# Shaping an antibody against a RelE/ParE family toxin

An arginine in a target loop, ringed by acidic antibody side chains, is the signature of this site. The target is a type II toxin-antitoxin system RelE/ParE family toxin from Burkholderiales, and the binder is an antibody Fv.

Target sequence: MRLAITPLAEQDLESIADYIAQDNPARAVTFIHDLRGQCERLVLNPPGYRLRPELGDDIRSCAYGRYVIFFVATPDEVIVIRILHGARDLPAVFHADEP

Starting design: VH: EVQLLESGGGLVQPGGSLRLSCAASGFTFSSYDMSWVRQAPGKGLEWVSSIDYLPPATYYADSVKGRFTISRDNSKNTLYLQMNSLRAEDTAVYYCARELWDEDNFYDELDVWGQGTTVTVSS VL: QAVLTQPASLSASPGASASLTCTLRSGINVGSYGIYWYQQKPGSPPQYLLRYYSDSNKQQGSGVPSRFSGSKDASANAGILLISGLQSEDEADYYCMIYYKNSMVFGGGTKLTVL

Here is the predicted structure of the unmutated complex.
Amino acid sequence: MRLAITPLAEQDLESIADYIAQDNPARAVTFIHDLRGQCERLVLNPPGYRLRPELGDDIRSCAYGRYVIFFVATPDEVIVIRILHGARDLPAVFHADEP
Amino acid sequence: EVQLLESGGGLVQPGGSLRLSCAASGFTFSSYDMSWVRQAPGKGLEWVSSIDYLPPATYYADSVKGRFTISRDNSKNTLYLQMNSLRAEDTAVYYCARELWDEDNFYDELDVWGQGTTVTVSS
Amino acid sequence: QAVLTQPASLSASPGASASLTCTLRSGINVGSYGIYWYQQKPGSPPQYLLRYYSDSNKQQGSGVPSRFSGSKDASANAGILLISGLQSEDEADYYCMIYYKNSMVFGGGTKLTVL
């Protein structure tokens, strides 16, 4: 099973890194490595992560600190869709009852 | 039983420094994000700073960036706020608060607050 | 332009209902945010009341009576705190809050008087 990270999720990672690097560039590098490491661990047991039917069919989530990794799993791959701050932007992007 | 107790407030001149402490008890301090929120006399609430539990990231309001530093010592169950280059507008009651993160429903409320410590910046 | 605007004061009679508004700045859509509500009585720290995103995504704070509820008025771009069956102990300052651009942002607060 392989891991794919969408262009939007790659942009999410870059935004997180830029935010942390304002105060601590070395920590930005290590934190992004940690986030990518968590993304890699998703392939080990994708069904072990909670489904989010309110966000769409087959979407799952994995929390990492204040951030949430959103992904889907097929038989062949895990596809990371977004990596978002769990309180800040999540309802704006994924909620089923968007106005 | 969950308690937060702030200390270290006082009177200080503009340009001075203070370090606030928040002693935590009744919960596993190292597993919670923490925040400082202030309230100027007769005014509303203003978020100051937050710190993640692990790996630590720190967040600051624009009004305090570069002057204030949030930190924690998990071995002492204590949150800190180092305040430098203090200004009159920093005069407030400073509250320590615990963030309760719920990944299932994406809540992140300030569920426990201390009683506050007063900082007065005047010449 | 403030991110969140609350009226400075509101009065209501015991047993009646009070509807407290929290209006988001033009360009910030209330439908996109969870609205957190805090109560503060004189001389005390704030206490968490509830959060409302939608009827299917809301949360009551521990020990908060069910007569406190949240909603949204999309046409007014506002979050709403409804307090029904008003009691004298409901007299307090009420703050709304959202997470916005990596910050916690509070409204200016509404002083509720129960006459």

All structures and binding outcomes here come from a structure prediction model, and none is measured in an assay. Antibody residues are marked HC (heavy chain) or LC (light chain) and numbered sequentially along each chain; unmarked residues are the target's.

That arginine, Arg66, forms salt bridges with HC Asp33, HC Glu99 and HC Asp108. Each step modifies the current lead, initially the starting design, and is compared with it. Changes carry forward only when a variant takes the lead.

## Around Arg66 and Arg88

Step 1 combines HC p.Asp52Gln and HC p.Pro55Gln, and the variant is expected to be a much weaker binder. In the current lead, HC Asp52 grazes Arg66 and HC Pro55 rests against Phe31. The variant cannot be placed reliably, so lost charge and lost loop rigidity are only possible explanations.

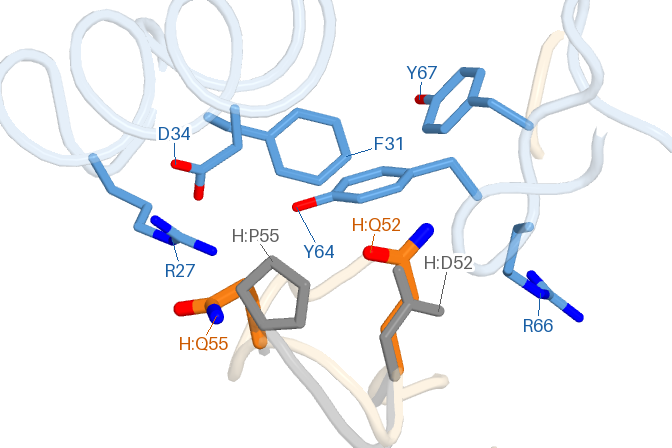
HC p.Pro55Gln and HC p.Asp52Gln overlaid on the earlier pose, with old side chains gray, new ones orange, and target residues, including Phe31 and Arg66, blue. Throughout, dashed lines are the polar contacts of just the one model drawn; the text counts only contacts that most of the models share.

Step 2, HC p.Trp101His with LC p.Tyr33Lys, gives a far weaker predicted binder. HC Trp101 lies against Val68 and Gly86, while LC Tyr33 has no consistent partner. Histidine may cover that patch poorly, but no dependable pose emerges and neither change is isolated.

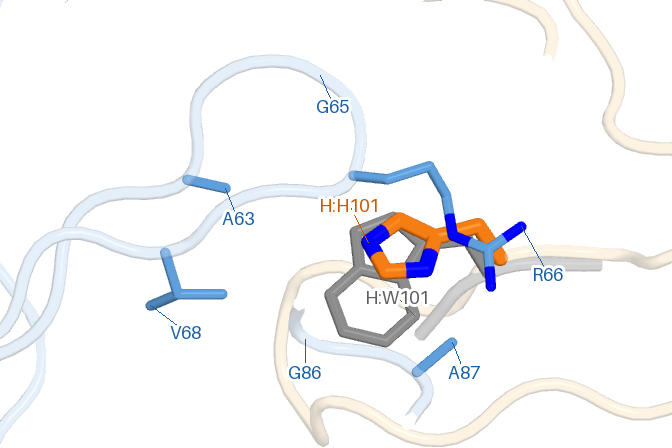
HC p.Trp101His beside Arg66, Val68 and Gly86.

With LC p.Tyr99Asp, step 3 is expected to yield a weaker binder. The tyrosine contacts Ala87 and Arg88, whereas aspartate reaches only Ala87. An acid near arginine looks attractive, but no salt bridge forms to replace the ring's packing.

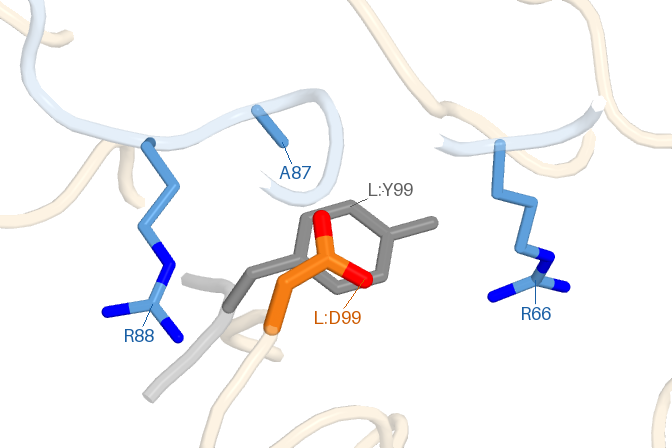
LC p.Tyr99Asp beside Ala87 and Arg88.

## CDR-H3 and the target's strands

Step 4 makes HC p.Phe106Met, and predicted binding is about the same. Methionine gives up Val68 but keeps Arg52, Phe70 and Leu90, suggesting that this largely nonpolar patch does not require an aromatic ring.

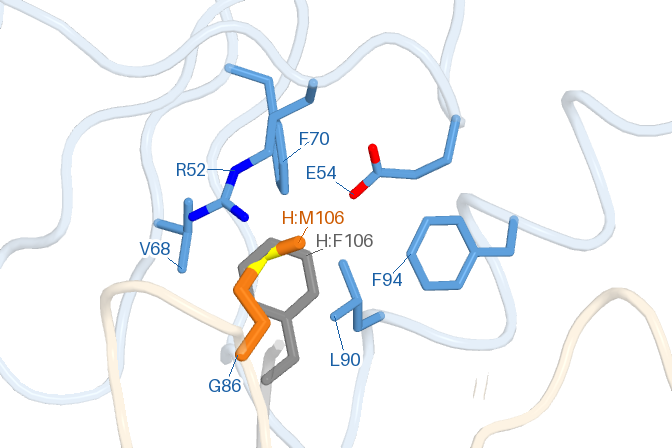
HC p.Phe106Met among Arg52, Val68, Phe70 and Leu90.

Step 5 pairs HC p.Trp101Arg with LC p.Asn57Ser, and a weaker binder is expected. Tryptophan's packing against Val68 and Gly86 gives way to a hydrogen bond with the Gly65 backbone and contact with Arg66, where like charges probably repel. LC position 57 makes no lasting contact either way.

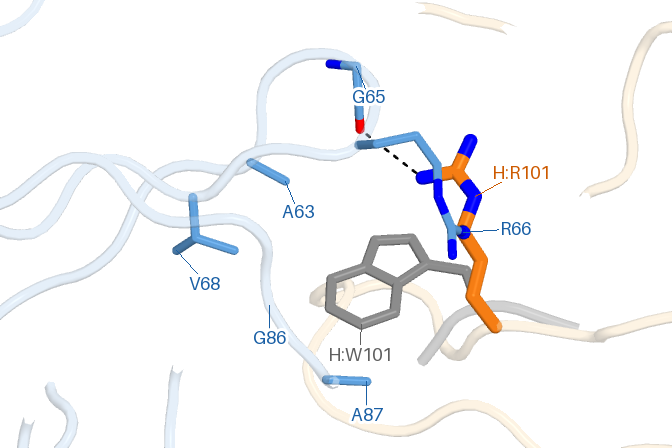
HC p.Trp101Arg beside Gly65, Arg66, Val68 and Gly86.

## CDR-L3 and the neighbouring heavy-chain loops

Step 6 introduces LC p.Asn102Lys, which is expected to make a stronger binder. Asparagine only brushes Arg88; lysine lies against Tyr19, makes a backbone hydrogen bond to Arg88 and forms a salt bridge with Asp89. Its length and charge plausibly suit that acidic spot. HC Thr58 also gains contact with Asp23. This variant becomes the current lead.

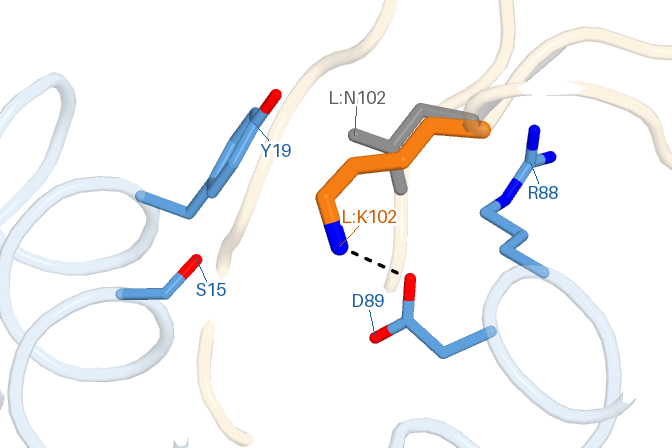
LC p.Asn102Lys near Tyr19, Arg88 and Asp89, with the old binder overlaid on the new pose.

Step 7 brings HC p.Pro55Tyr and LC p.Tyr99Arg, for a weaker predicted binder. HC Tyr55 keeps proline's contacts with Ile20 and Phe31 but loses Tyr67. LC Arg99 puts positive charge beside Arg88, where the ring used to pack, and LC Lys102 loses its hydrogen bond there. Either change could be responsible.

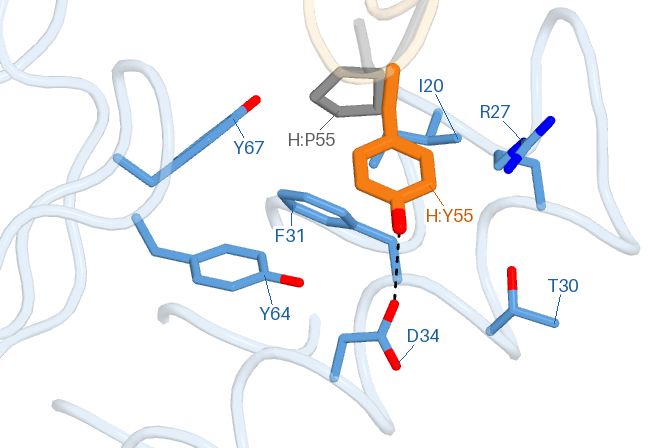
HC p.Pro55Tyr among Ile20, Phe31 and Tyr67.

After HC p.Trp101Met and LC p.Lys102Val in step 8, the design is expected to be a much weaker binder. The outgoing tryptophan contacts Arg66 and Gly86, and valine cannot reproduce lysine's salt bridge to Asp89. Without a trustworthy pose, the new contacts are unknown.

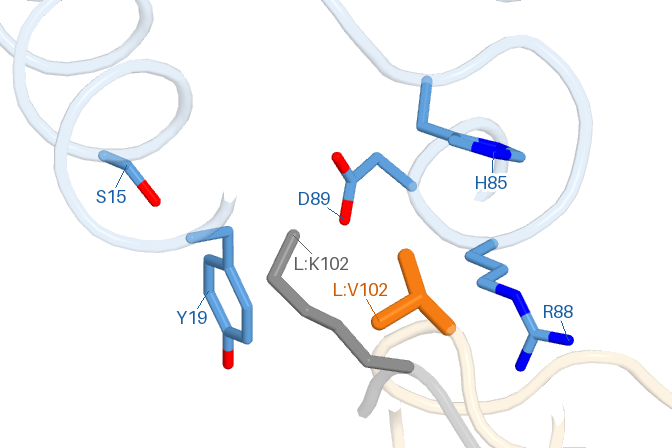
LC p.Lys102Val overlaid on the earlier pose, near Tyr19, Arg88 and Asp89.

## The acids facing Arg66

Step 9 joins HC p.Pro56Tyr to HC p.Asp108Tyr, and the prediction is a far weaker binder. HC position 56 loses its contact with Arg27. HC Tyr108 touches Arg66, His85 and Ala87 but forfeits aspartate's salt bridge to Arg66. The added packing apparently cannot offset these losses.

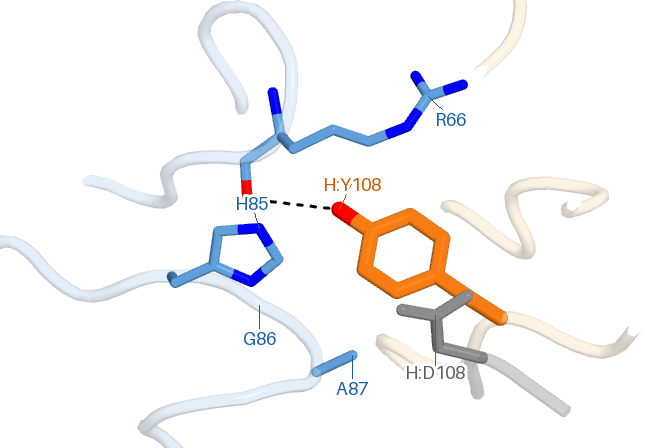
HC p.Asp108Tyr beside Arg66, His85 and Ala87.

In step 10, HC p.Asp33Tyr and LC p.Tyr33Ile are expected to produce a weaker binder. The HC change trades a salt bridge to Arg66 for packing alone, and the LC change loosens contact with Pro91. This fits a preference for acids around Arg66, although the effects are not separated.

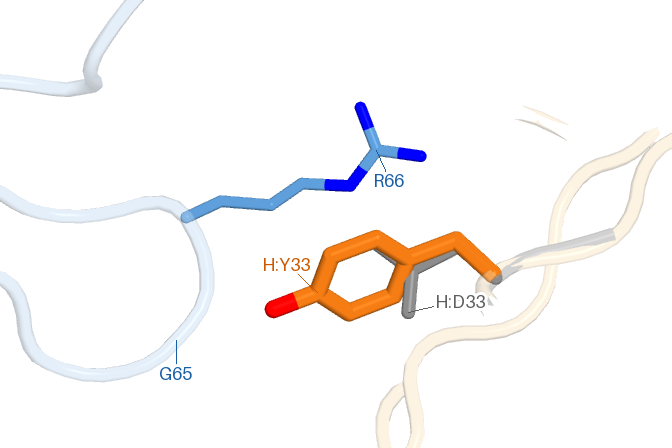
HC p.Asp33Tyr near Gly65 and Arg66, with the old binder overlaid on the new pose.

## The Phe31 and Phe70 patches

Step 11 combines HC p.Leu54Phe and HC p.Phe106Leu, and the result is expected to be a stronger binder. Where HC Leu54 hardly reaches the target, phenylalanine settles against Arg27, Phe31, Tyr64 and Gly65, and its backbone hydrogen-bonds to that of Arg66. HC Leu106 retains Arg52, Phe70 and Leu90 but drops Val68. Neither change can claim the gain alone, and both enter the current lead.

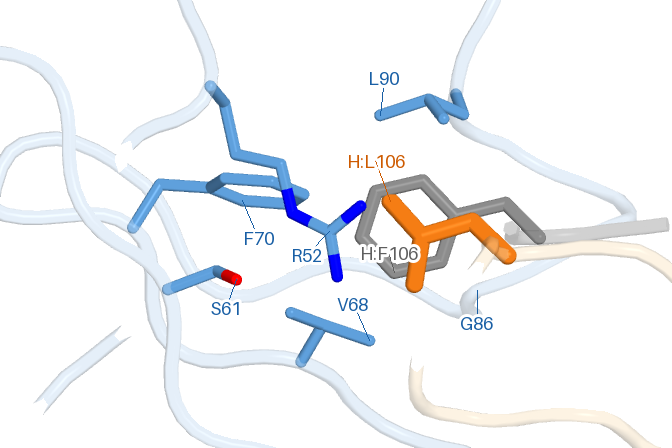
HC p.Phe106Leu among Arg52, Val68, Phe70 and Leu90.

Step 12 tries HC p.Pro55Tyr with HC p.Thr58Ile, giving a weaker predicted binder. Tyrosine gains hydrogen bonds to Arg27 and Asp34 but leaves Ile20 and Tyr67. Isoleucine touches Asp23 without threonine's hydrogen bonds to it and Tyr19. HC Asp52 and HC Phe54 also lose their bonds to Arg66, suggesting that the loop sits less well.

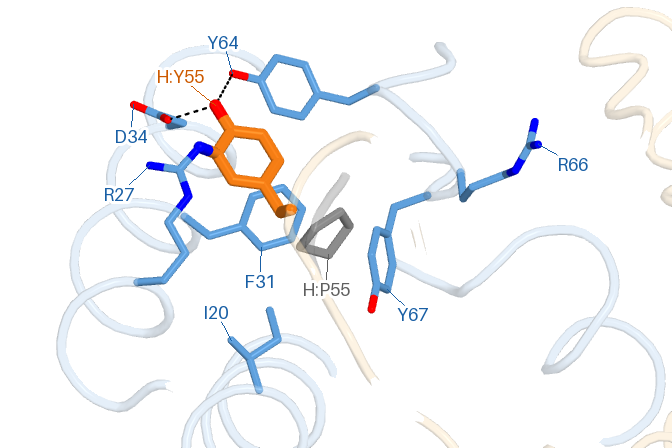
HC p.Pro55Tyr among Ile20, Arg27, Phe31, Asp34 and Tyr67.

HC p.Phe54Tyr and LC p.Tyr100Arg, in step 13, leave expected binding essentially unchanged. HC Tyr54 preserves phenylalanine's contacts except Arg27. LC position 100 goes from skimming Glu98 to hydrogen-bonding with its backbone, with no evident net benefit. Neither change is kept.

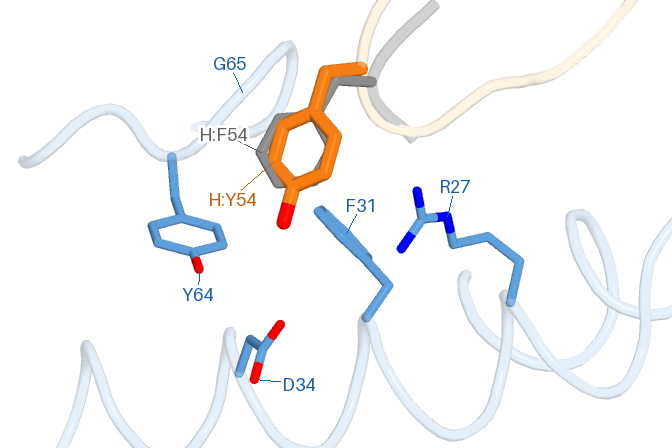
HC p.Phe54Tyr beside Arg27, Phe31, Tyr64 and Gly65.

## Between Arg88 and Tyr19

Step 14 applies LC p.Tyr99Asp to the current lead, and a much weaker binder is expected. Aspartate still touches Ala87 and Arg88, but LC Lys102 loses its backbone hydrogen bond to Arg88. The ring may help seat this loop, though the contacts do not fully explain so large a drop.

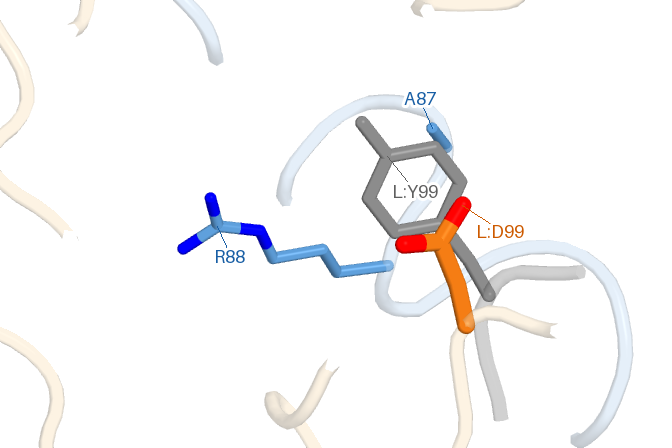
LC p.Tyr99Asp next to Ala87 and Arg88.

Step 15, HC p.Ala57Met with LC p.Ser103Tyr, is expected to give a weaker binder. Methionine adds Ile20 to alanine's contact with Tyr19, but HC Pro55 loses Ile20 and HC Asp52 loses its salt bridge to Arg66, perhaps through crowding. LC position 103 only grazes Arg88 in either form.

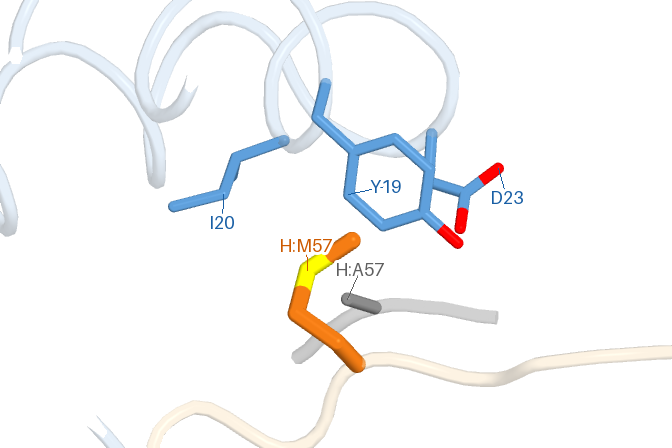
HC p.Ala57Met beside Tyr19, Ile20 and Asp23.

Step 16 makes HC p.Tyr59Asn, and the modelled result is a weaker binder. Tyrosine leans on Tyr19 and Arg88, while the shorter asparagine scarcely reaches either. Lost ring packing is the likely cause.

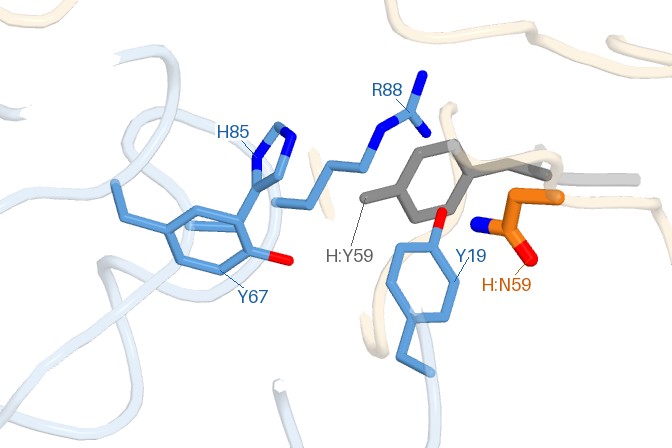
HC p.Tyr59Asn near Tyr19, His85 and Arg88.

## CDR-H2 and the central arginines

With HC p.Phe54Gln, step 17 is expected to give a comparable binder, so the current lead stays. Glutamine gives up the ring's packing and the backbone bond to Arg66, merely brushing Arg27. New contacts from HC Trp101 to Gly65 and LC Lys101 to Pro99 may compensate. Despite its extensive contacts, the ring appears dispensable.

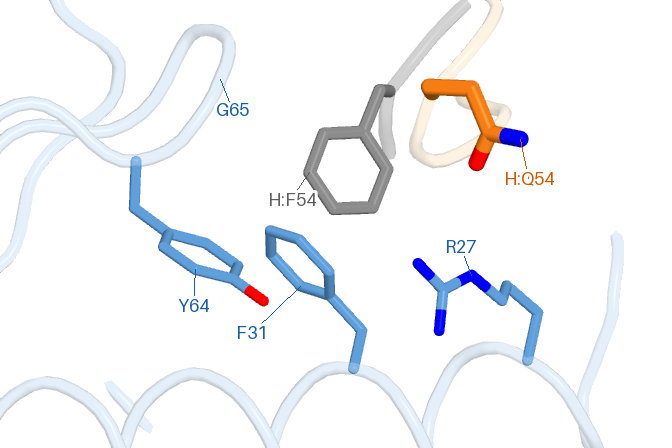
HC p.Phe54Gln beside Arg27, Phe31, Tyr64 and Gly65.

Step 18 pairs HC p.Ser50Phe with HC p.Asp108Glu, and the variant is expected to be a far weaker binder. Phenylalanine replaces serine's hydrogen bond to Arg88 with packing. Glutamate keeps the Arg66 salt bridge and adds one to Arg88, yet HC Asp52 and HC Phe54 lose their bonds to Arg66. Extra bulk from either change may disturb this polar network.

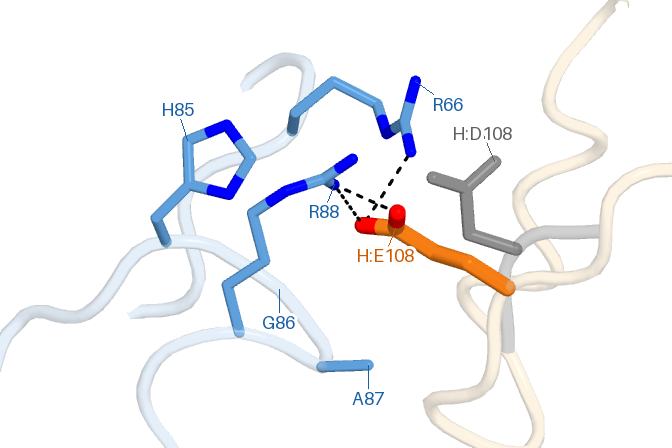
HC p.Asp108Glu among Arg66, Ala87 and Arg88.

## What the target wants from a binder

The best design is that of step 11, carrying HC p.Leu54Phe, HC p.Phe106Leu and LC p.Asn102Lys. It is expected to be a much stronger binder than the start, and its interface is predicted with moderate confidence.

Final design: VH: EVQLLESGGGLVQPGGSLRLSCAASGFTFSSYDMSWVRQAPGKGLEWVSSIDYFPPATYYADSVKGRFTISRDNSKNTLYLQMNSLRAEDTAVYYCARELWDEDNLYDELDVWGQGTTVTVSS VL: QAVLTQPASLSASPGASASLTCTLRSGINVGSYGIYWYQQKPGSPPQYLLRYYSDSNKQQGSGVPSRFSGSKDASANAGILLISGLQSEDEADYYCMIYYKKSMVFGGGTKLTVL

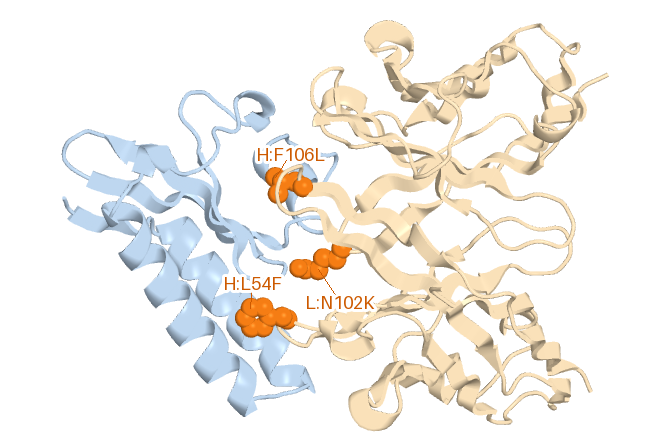
The final complex, with the target pale blue, the binder pale orange and side chains that differ from the start as orange spheres.

The predictions favor acids around Arg66, supplied by HC Asp33, HC Asp52, HC Glu99 and HC Asp108, and a lysine at LC position 102 to reach Asp89. Single changes support aromatic rings at LC Tyr99 and HC Tyr59, both against Arg88. Paired changes suggest, less firmly, keeping HC Trp101 over Val68 and Gly86, HC Pro55 against Ile20, Phe31 and Tyr67, and compact residues at HC positions 50, 57 and 58.

There is more latitude at HC position 106, where nonpolar phenylalanine, methionine and leucine all fit, and at HC position 54, which accepts a ring or glutamine. The predictions disfavor positive charge beside Arg66 or Arg88, aspartate in place of LC Tyr99, and added bulk that costs Arg66 its salt bridges.